Antibody Fv design against cold shock protein CspA from Rhodobacterales

Target (residues named without a prefix): MPSGTVKWFNTTKGYGFIEPDEGGKDVFVHISQVERSGLTGLSDNMKVGYELTEGRDGRQMAGDIRPL

Starting Fv (heavy chain H: and light chain L:, each numbered sequentially): VH: QVQLVQSGSEVKKPGASVTVSCKASGYIFTDYYIHWVRQAPGQGLEWIGWIIPDYDVANYGQKFEDRVSMTRETSISTAYMELRSLRSDDTAVYYCLTTSRRSRDFEAYWGQGTLVTVSS VL: DIQMTQSPSTLSASVGDRVTITCRASQTVYSYLAWYQQKPGKAPNILIYKASNLHNGVPARFSGGGSGTEFTLTISGLQPDDFATYYCQQDKSPYYTFGQGTKVEIK

The two are predicted to dock like this:
Amino acid sequence: MPSGTVKWFNTTKGYGFIEPDEGGKDVFVHISQVERSGLTGLSDNMKVGYELTEGRDGRQMAGDIRPL
Amino acid sequence: QVQLVQSGSEVKKPGASVTVSCKASGYIFTDYYIHWVRQAPGQGLEWIGWIIPDYDVANYGQKFEDRVSMTRETSISTAYMELRSLRSDDTAVYYCLTTSRRSRDFEAYWGQGTLVTVSS
Amino acid sequence: DIQMTQSPSTLSASVGDRVTITCRASQTVYSYLAWYQQKPGKAPNILIYKASNLHNGVPARFSGGGSGTEFTLTISGLQPDDFATYYCQQDKSPYYTFGQGTKVEIK
Repeated sequence: MPSGTVKWFNTTKGYGFIEPDEGGKDVFVHISQVERSGLTGLSDNMKVGYELTEGRDGRQMAGDIRPL
Repeated sequence: QVQLVQSGSEVKKPGASVTVSCKASGYIFTDYYIHWVRQAPGQGLEWIGWIIPDYDVANYGQKFEDRVSMTRETSISTAYMELRSLRSDDTAVYYCLTTSRRSRDFEAYWGQGTLVTVSS
Repeated sequence: DIQMTQSPSTLSASVGDRVTITCRASQTVYSYLAWYQQKPGKAPNILIYKASNLHNGVPARFSGGGSGTEFTLTISGLQPDDFATYYCQQDKSPYYTFGQGTKVEIK
């Protein structure tokens, strides 16, 4: 079950990154996935659960984002 | 072994543009941020911006936002920085800097620097 | 933008000394802070990442500490190779910033 900490999220630019608890490459998160998760944005240092998903261009990003 | 090799020094007149290139080897080009950082003579380090090669997303310092463009050509692992409307106070050594996109296992590697001199 | 302020700006020391450089952030960067060493005419090299993690190949006499807004770089038993300028840098924000630098000189 993937989880991590929001490093930063810029609502104006519409994206940010999550530092995974398990390590590895920081996970890209787009505002469209945040909105699909029922959220208006993410706060810095916020703990979240998520799933890896693919965006329209085939690139991996966080989806199903849940505050922990 | 990680290497960042930058293009050669440039002499420009005020109002011109310059493009500096940075060719990377020894790592997965798309797993890193590519930053540009400059250092004027006798001064500290000044961050200009970064690009994330696989997302083609760039972020620029406020001071540079309307004068800088950062691009890349992933097939040859090369990043480019264009600085437009040059002034004499843009005279500096320009470094490319690659940093890992892994906050827990952060890595950072610098190019050798490119001297850009802007004089009338 | 998160402003990074180093102190002192210049530090005179002798081989064998223990020296400490301080870096202060204008707002919390948590532990997203790196330290770099730069020698004249050369590109910088990373020493410390994530506030306290020693980068591979860096001598054990270097150590980093702190979190939030206050950070330190300590060199225990200064060597001739350590006379250089040191920079802190935060990577918490999408807009990276460097401290102004601390020059460590021979006393």

All structures and binding changes below were computational predictions, not experimental observations.

1. H:N59L was expected to leave binding as it was. In CDR-H2, leucine rested against target K13, which asparagine had only grazed, and H:E65 gained a salt bridge to that lysine. Neither brought a net benefit, and the starting Fv remained the working design.

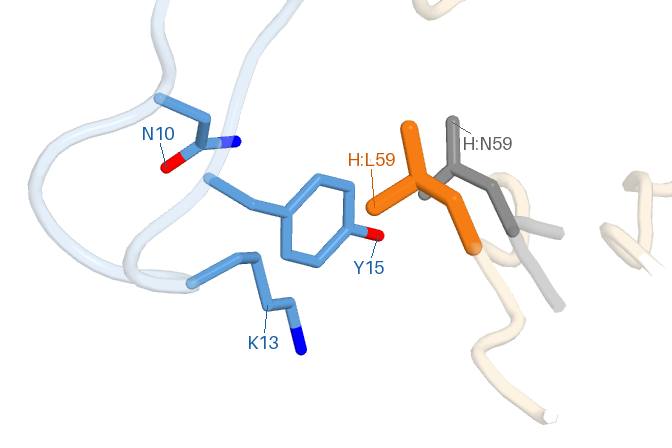
H:N59L near target N10, K13 and Y15, with the old side chain gray, the new one orange and target residues blue. Each close-up shows one of several predicted models, with close polar atoms joined by dashes; only those that persist from model to model count as bonds in the text.

2. The L:S93R variant had predicted binding on par with the working design and was not kept. The CDR-L3 arginine lay against W8, which serine had hardly reached, and paired with D44. However, the salt bridges from L:K92 to D44 and L:D91 to K7 disappeared, suggesting an exchange of interactions with little added.

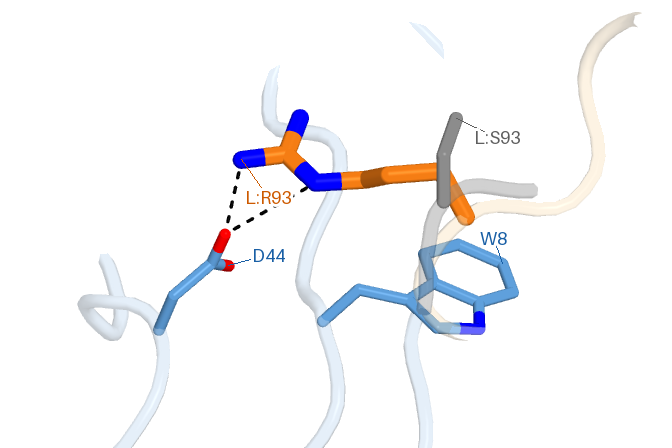
L:S93R with target W8 and D44.

3. H:R104Y was likely a setback for binding and was dropped. The CDR-H3 arginine had formed a salt bridge with E19 and a hydrogen bond to the P20 backbone; tyrosine kept only the contact with G23. Neighboring H:S103 also lost its hydrogen bonds to K7 and D26, so the ring may have disturbed the loop's polar network.

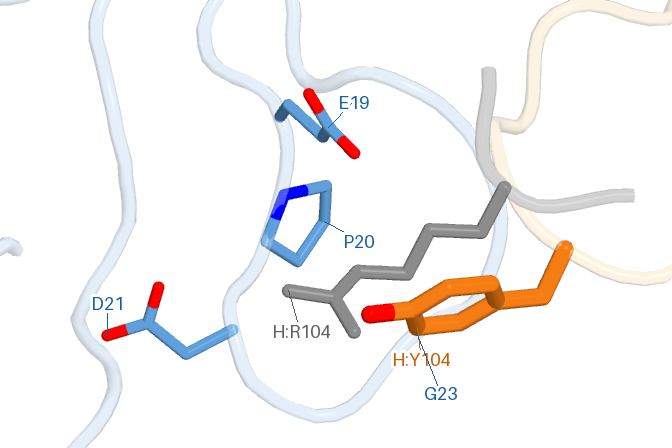
H:R104Y with target E19, P20, D21 and G23.

4. H:Y55H read as a probable loss in affinity and was set aside. The CDR-H2 tyrosine had leaned against F28 and R59 and hydrogen-bonded to the Q60 backbone. Histidine retained only F28, apparently lacking the reach to span the site, and a new salt bridge from H:D54 to K25 did not compensate.

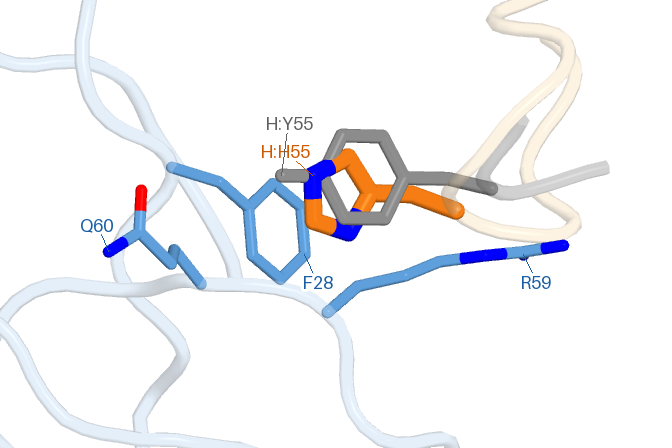
H:Y55H with target F28, R59 and Q60.

5. H:S103Y with L:Y32F was expected to weaken binding greatly, and both were discarded. H:S103 had hydrogen-bonded to K7 and D26, while L:Y32 in CDR-L1 had lain along K7 and hydrogen-bonded to E19. The variant could not be placed reliably on the target. Crowding at the serine's position or loss of the tyrosine hydroxyl was plausible, but the two effects could not be separated.

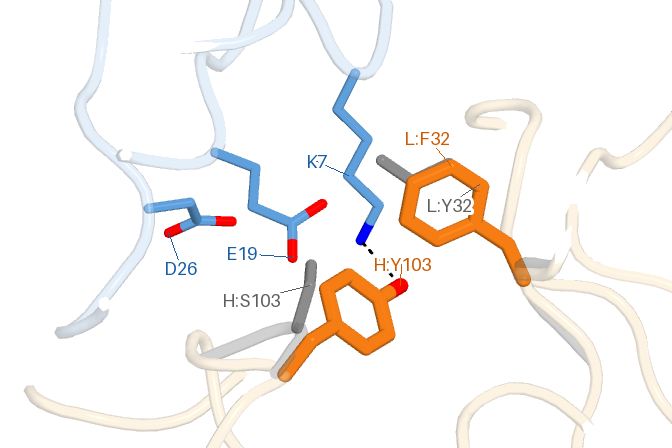
H:S103Y and L:Y32F with target K7, E19 and D26.

6. For H:I52L, modelled binding was stronger than that of the working design, and the mutation was carried forward. Both isomers met F17 from CDR-H2, and H:R101 gained a hydrogen bond to the D26 backbone. Moving the side-chain branch outward may have given a better fit against the aromatic ring.

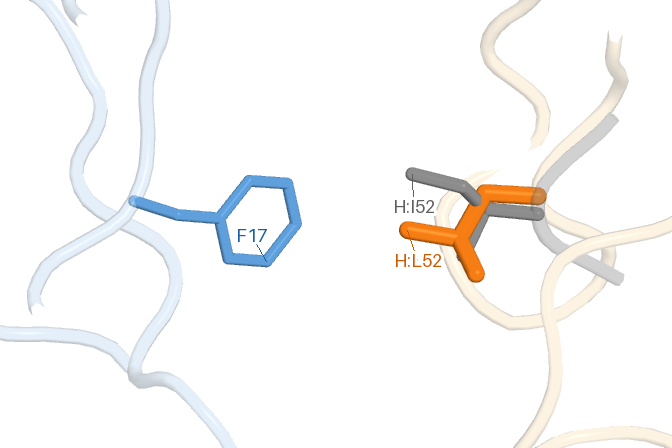
H:I52L with target F17.

7. H:V57I with H:R102N was a likely improvement in binding, and both entered the working design. Isoleucine kept valine's contact with Y15, while asparagine stayed against G24 but left K25. H:D54 lost a backbone hydrogen bond to R59. Extra nonpolar surface or less positive charge beside K25 could have helped, though neither mutation was tested alone.

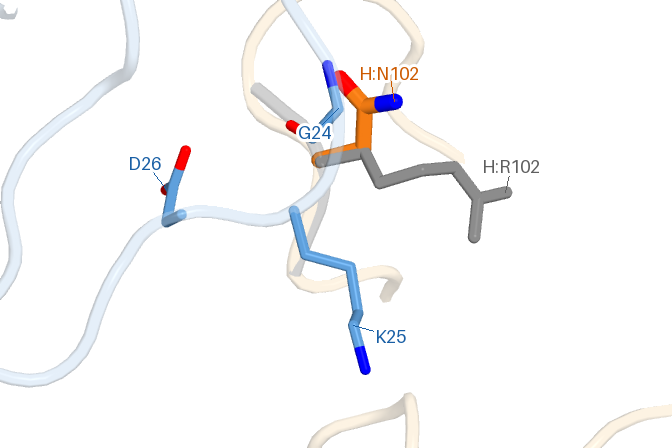
H:R102N with target G24, K25 and D26.

8. H:Y33F gave a probable gain in affinity and was adopted. The CDR-H1 tyrosine had only brushed F17, whereas phenylalanine settled against it. Removing the hydroxyl presumably let the rings meet without burying a polar group.

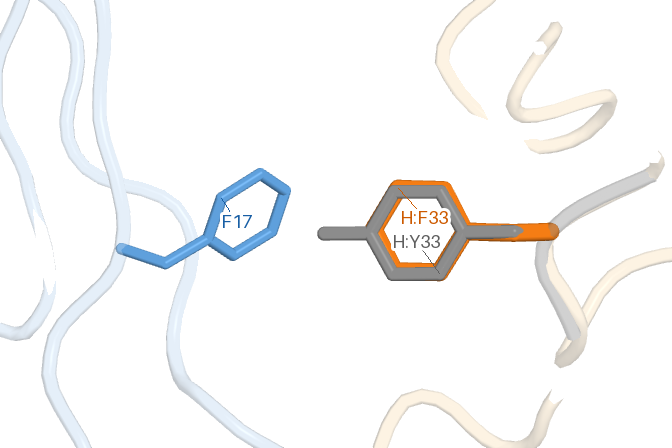
H:Y33F with target F17.

9. H:D31E, H:A58F and L:Y30R together were expected to improve binding, and all joined the working design. Glutamate preserved the salt bridge to K25, and arginine took over tyrosine's contact with N45. Position H:58, previously just skimming Y15, now hydrogen-bonded to it through the backbone. H:I57 also reached F17 and F28, although H:R104 and L:K92 lost packing against E19 and D44, respectively. Broader coverage of the aromatic patch may have explained the gain, which could not be assigned to one mutation.

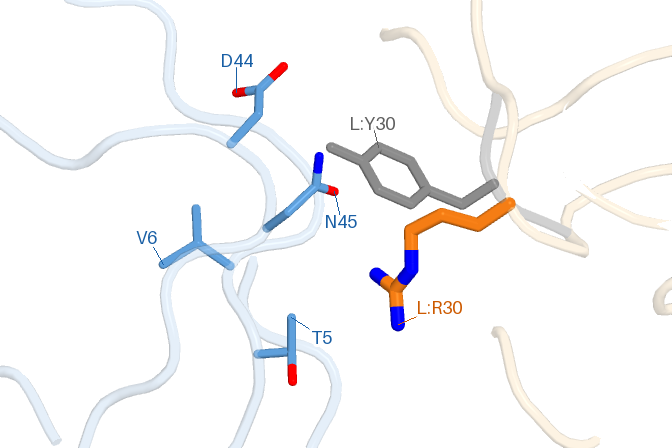
L:Y30R with target T5, V6, D44 and N45.

10. The variant combining H:Y55E, H:I57W and H:N59Y had weaker predicted binding than the working design and was not retained. Glutamate formed a salt bridge with R59 but gave up tyrosine's packing and its hydrogen bonds to R59 and Q60. Tryptophan covered the same aromatics as isoleucine. H:Y59 traded a hydrogen bond to K13 for one to N10 and spread onto W8 and Y15, while H:L52 and H:R101 lost F17. Removing H:Y55 was a plausible cause, given variant 4, as was crowding by the new rings.

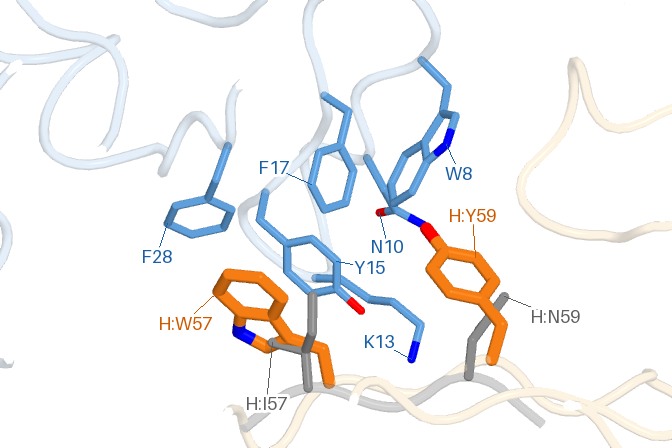
H:I57W and H:N59Y with target W8, N10, K13, Y15, F17 and F28.

11. H:L52W with H:I57F was likely a step back in affinity, so neither was kept. Tryptophan added F28 to leucine's contact with F17, while phenylalanine held Y15 and F28 but lost F17. H:D54 gained a salt bridge to R59, yet H:Y55 lost its hydrogen bonds to R59 and Q60. The larger rings may have nudged that tyrosine out of position.

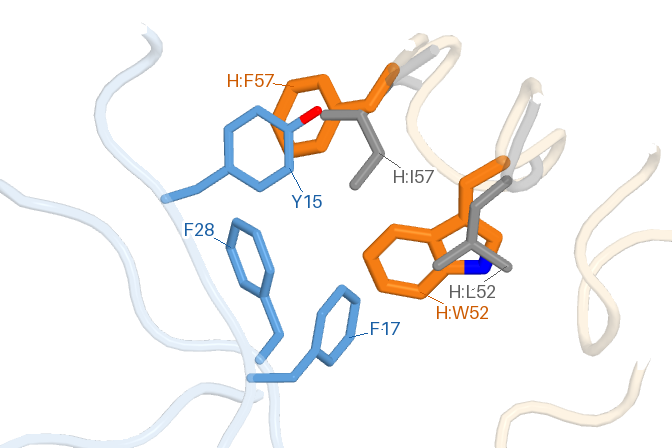
H:I57F and H:L52W with target Y15, F17 and F28.

12. H:R104S probably made no real difference to affinity, and arginine stayed. Serine replaced the salt bridge to E19 with a hydrogen bond and gave up the bonds to the P20 and D21 backbone. The charge therefore seemed dispensable. Tyrosine's poorer showing in variant 3, on an earlier design, more plausibly reflected its bulk or the loss of a polar link to E19.

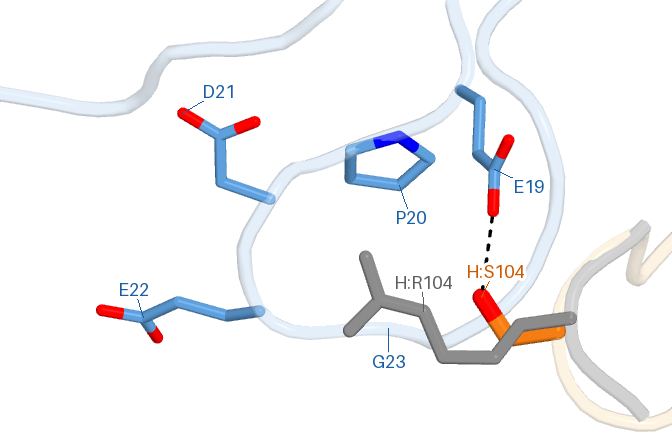
H:R104S with target E19, P20, D21, E22 and G23.

13. H:E31Q was expected to leave binding about the same and was not adopted. The CDR-H1 salt bridge to K25 became a hydrogen bond, and H:N102 gained one to the G24 backbone. A neutral polar partner apparently served this lysine about as well as an acid.

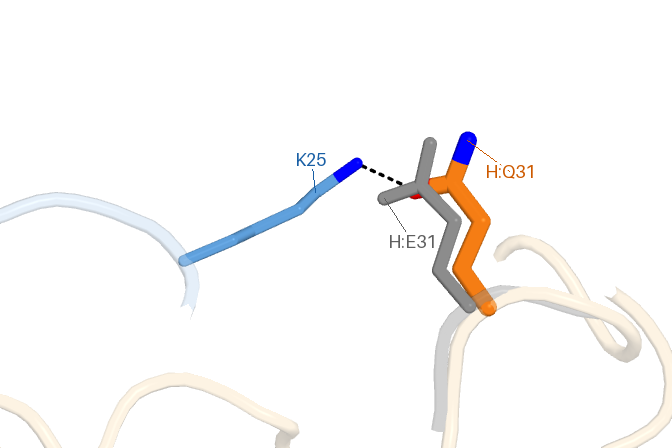
H:E31Q with target K25.

14. With H:D54E, computed binding roughly matched the working design, which stayed unchanged. Both acids sat at the fringe of R59, and the extra methylene produced no salt bridge.

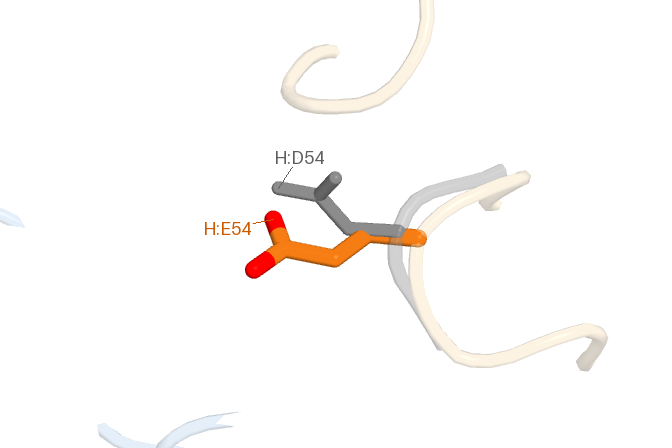
H:D54E, with no target residue near enough to be drawn.

15. H:D54N, L:K50Y and L:S93A together were likely a wash for binding and were left out. Positions H:54 and L:93 remained marginal to R59 and W8, respectively. In CDR-L2, tyrosine offered E19 a hydrogen bond in place of lysine's salt bridge. Elsewhere, H:N102 gained a hydrogen bond to the G24 backbone and H:N59 lost its bond to K13. E19 again seemed to accept a neutral donor, though opposing effects could have cancelled.

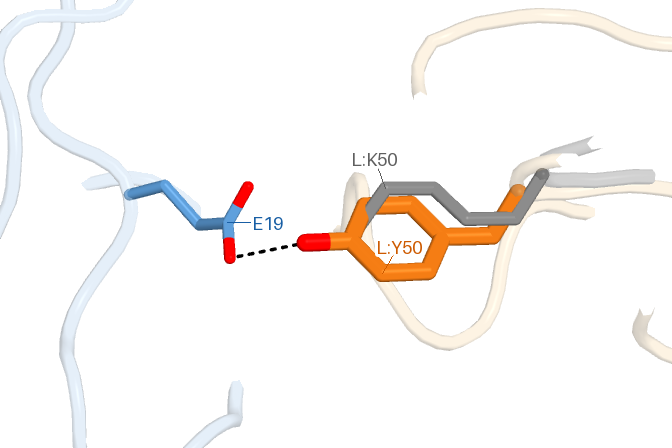
L:K50Y with target E19.

16. H:F33L with H:R101P read as a probable large loss in affinity, and both were dropped. Leucine had no stable target contact where phenylalanine had met F17. Proline kept the main-chain hydrogen bond with D26 but lost arginine's other bond to that backbone and its packing against F17 and K25. H:I57 also left F17, and H:S103 lost its bond to K7 and its backbone bond to D26. Uncovering F17 and distorting CDR-H3 probably outweighed any relief of repulsion with K25 and a new salt bridge from L:R30 to E19, but the mutations' shares were unresolved.

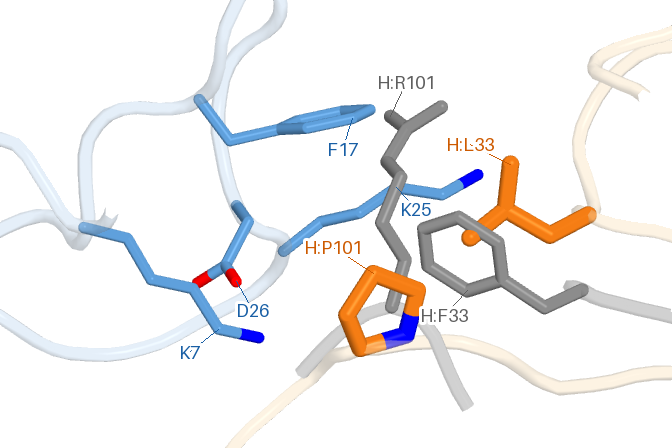
H:R101P and H:F33L with target K7, F17, K25 and D26.

17. L:Y95F was expected to have little effect on binding and was not kept. The CDR-L3 tyrosine had only skirted N10 and K13, and phenylalanine made no lasting contact, suggesting that the hydroxyl had contributed little.

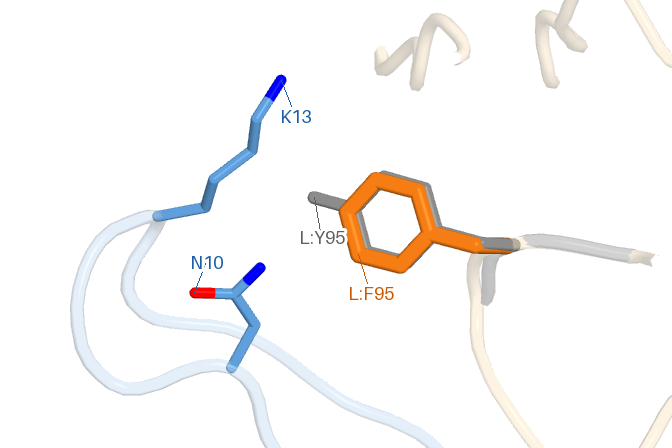
L:Y95F with target N10 and K13.

The best design was variant 9, carrying H:D31E, H:Y33F, H:I52L, H:V57I, H:A58F, H:R102N and L:Y30R. It was predicted to bind far better than the starting Fv, with a confidently modelled interface.

Final sequence: VH: QVQLVQSGSEVKKPGASVTVSCKASGYIFTEYFIHWVRQAPGQGLEWIGWILPDYDIFNYGQKFEDRVSMTRETSISTAYMELRSLRSDDTAVYYCLTTSRNSRDFEAYWGQGTLVTVSS VL: DIQMTQSPSTLSASVGDRVTITCRASQTVRSYLAWYQQKPGKAPNILIYKASNLHNGVPARFSGGGSGTEFTLTISGLQPDDFATYYCQQDKSPYYTFGQGTKVEIK

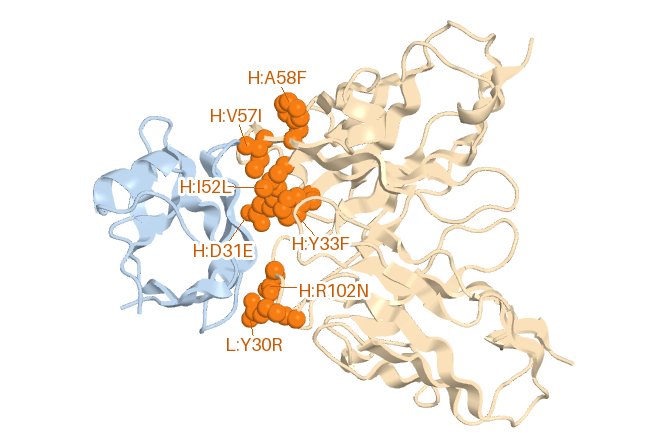
The final complex, with the target pale blue, the binder pale orange and side chains differing from the start as orange spheres.

The predictions favored close nonpolar coverage of the target's aromatic strand residues Y15, F17 and F28, using phenylalanine at H:33, leucine at H:52 and, with less direct evidence, isoleucine at H:57. Tyrosine suited H:55, bridging F28, R59 and Q60. H:W50 and L:P94 covered W8, though neither was varied.

Around K7, E19 and D26, the predictions favored preserving the polar network of small H:S103, hydroxyl-bearing L:Y32, acidic L:D91 and H:R101. Neutral hydrogen-bonding groups sufficed at H:31 and H:104, while the mutations tried at H:54, L:93 and L:95 offered no gain. The changes to avoid were replacing H:Y55, enlarging H:52 and H:57 together, and putting tyrosine at H:104. Most strongly disfavored were the paired changes that disturbed CDR-H3 while also removing the L:Y32 hydroxyl or uncovering F17.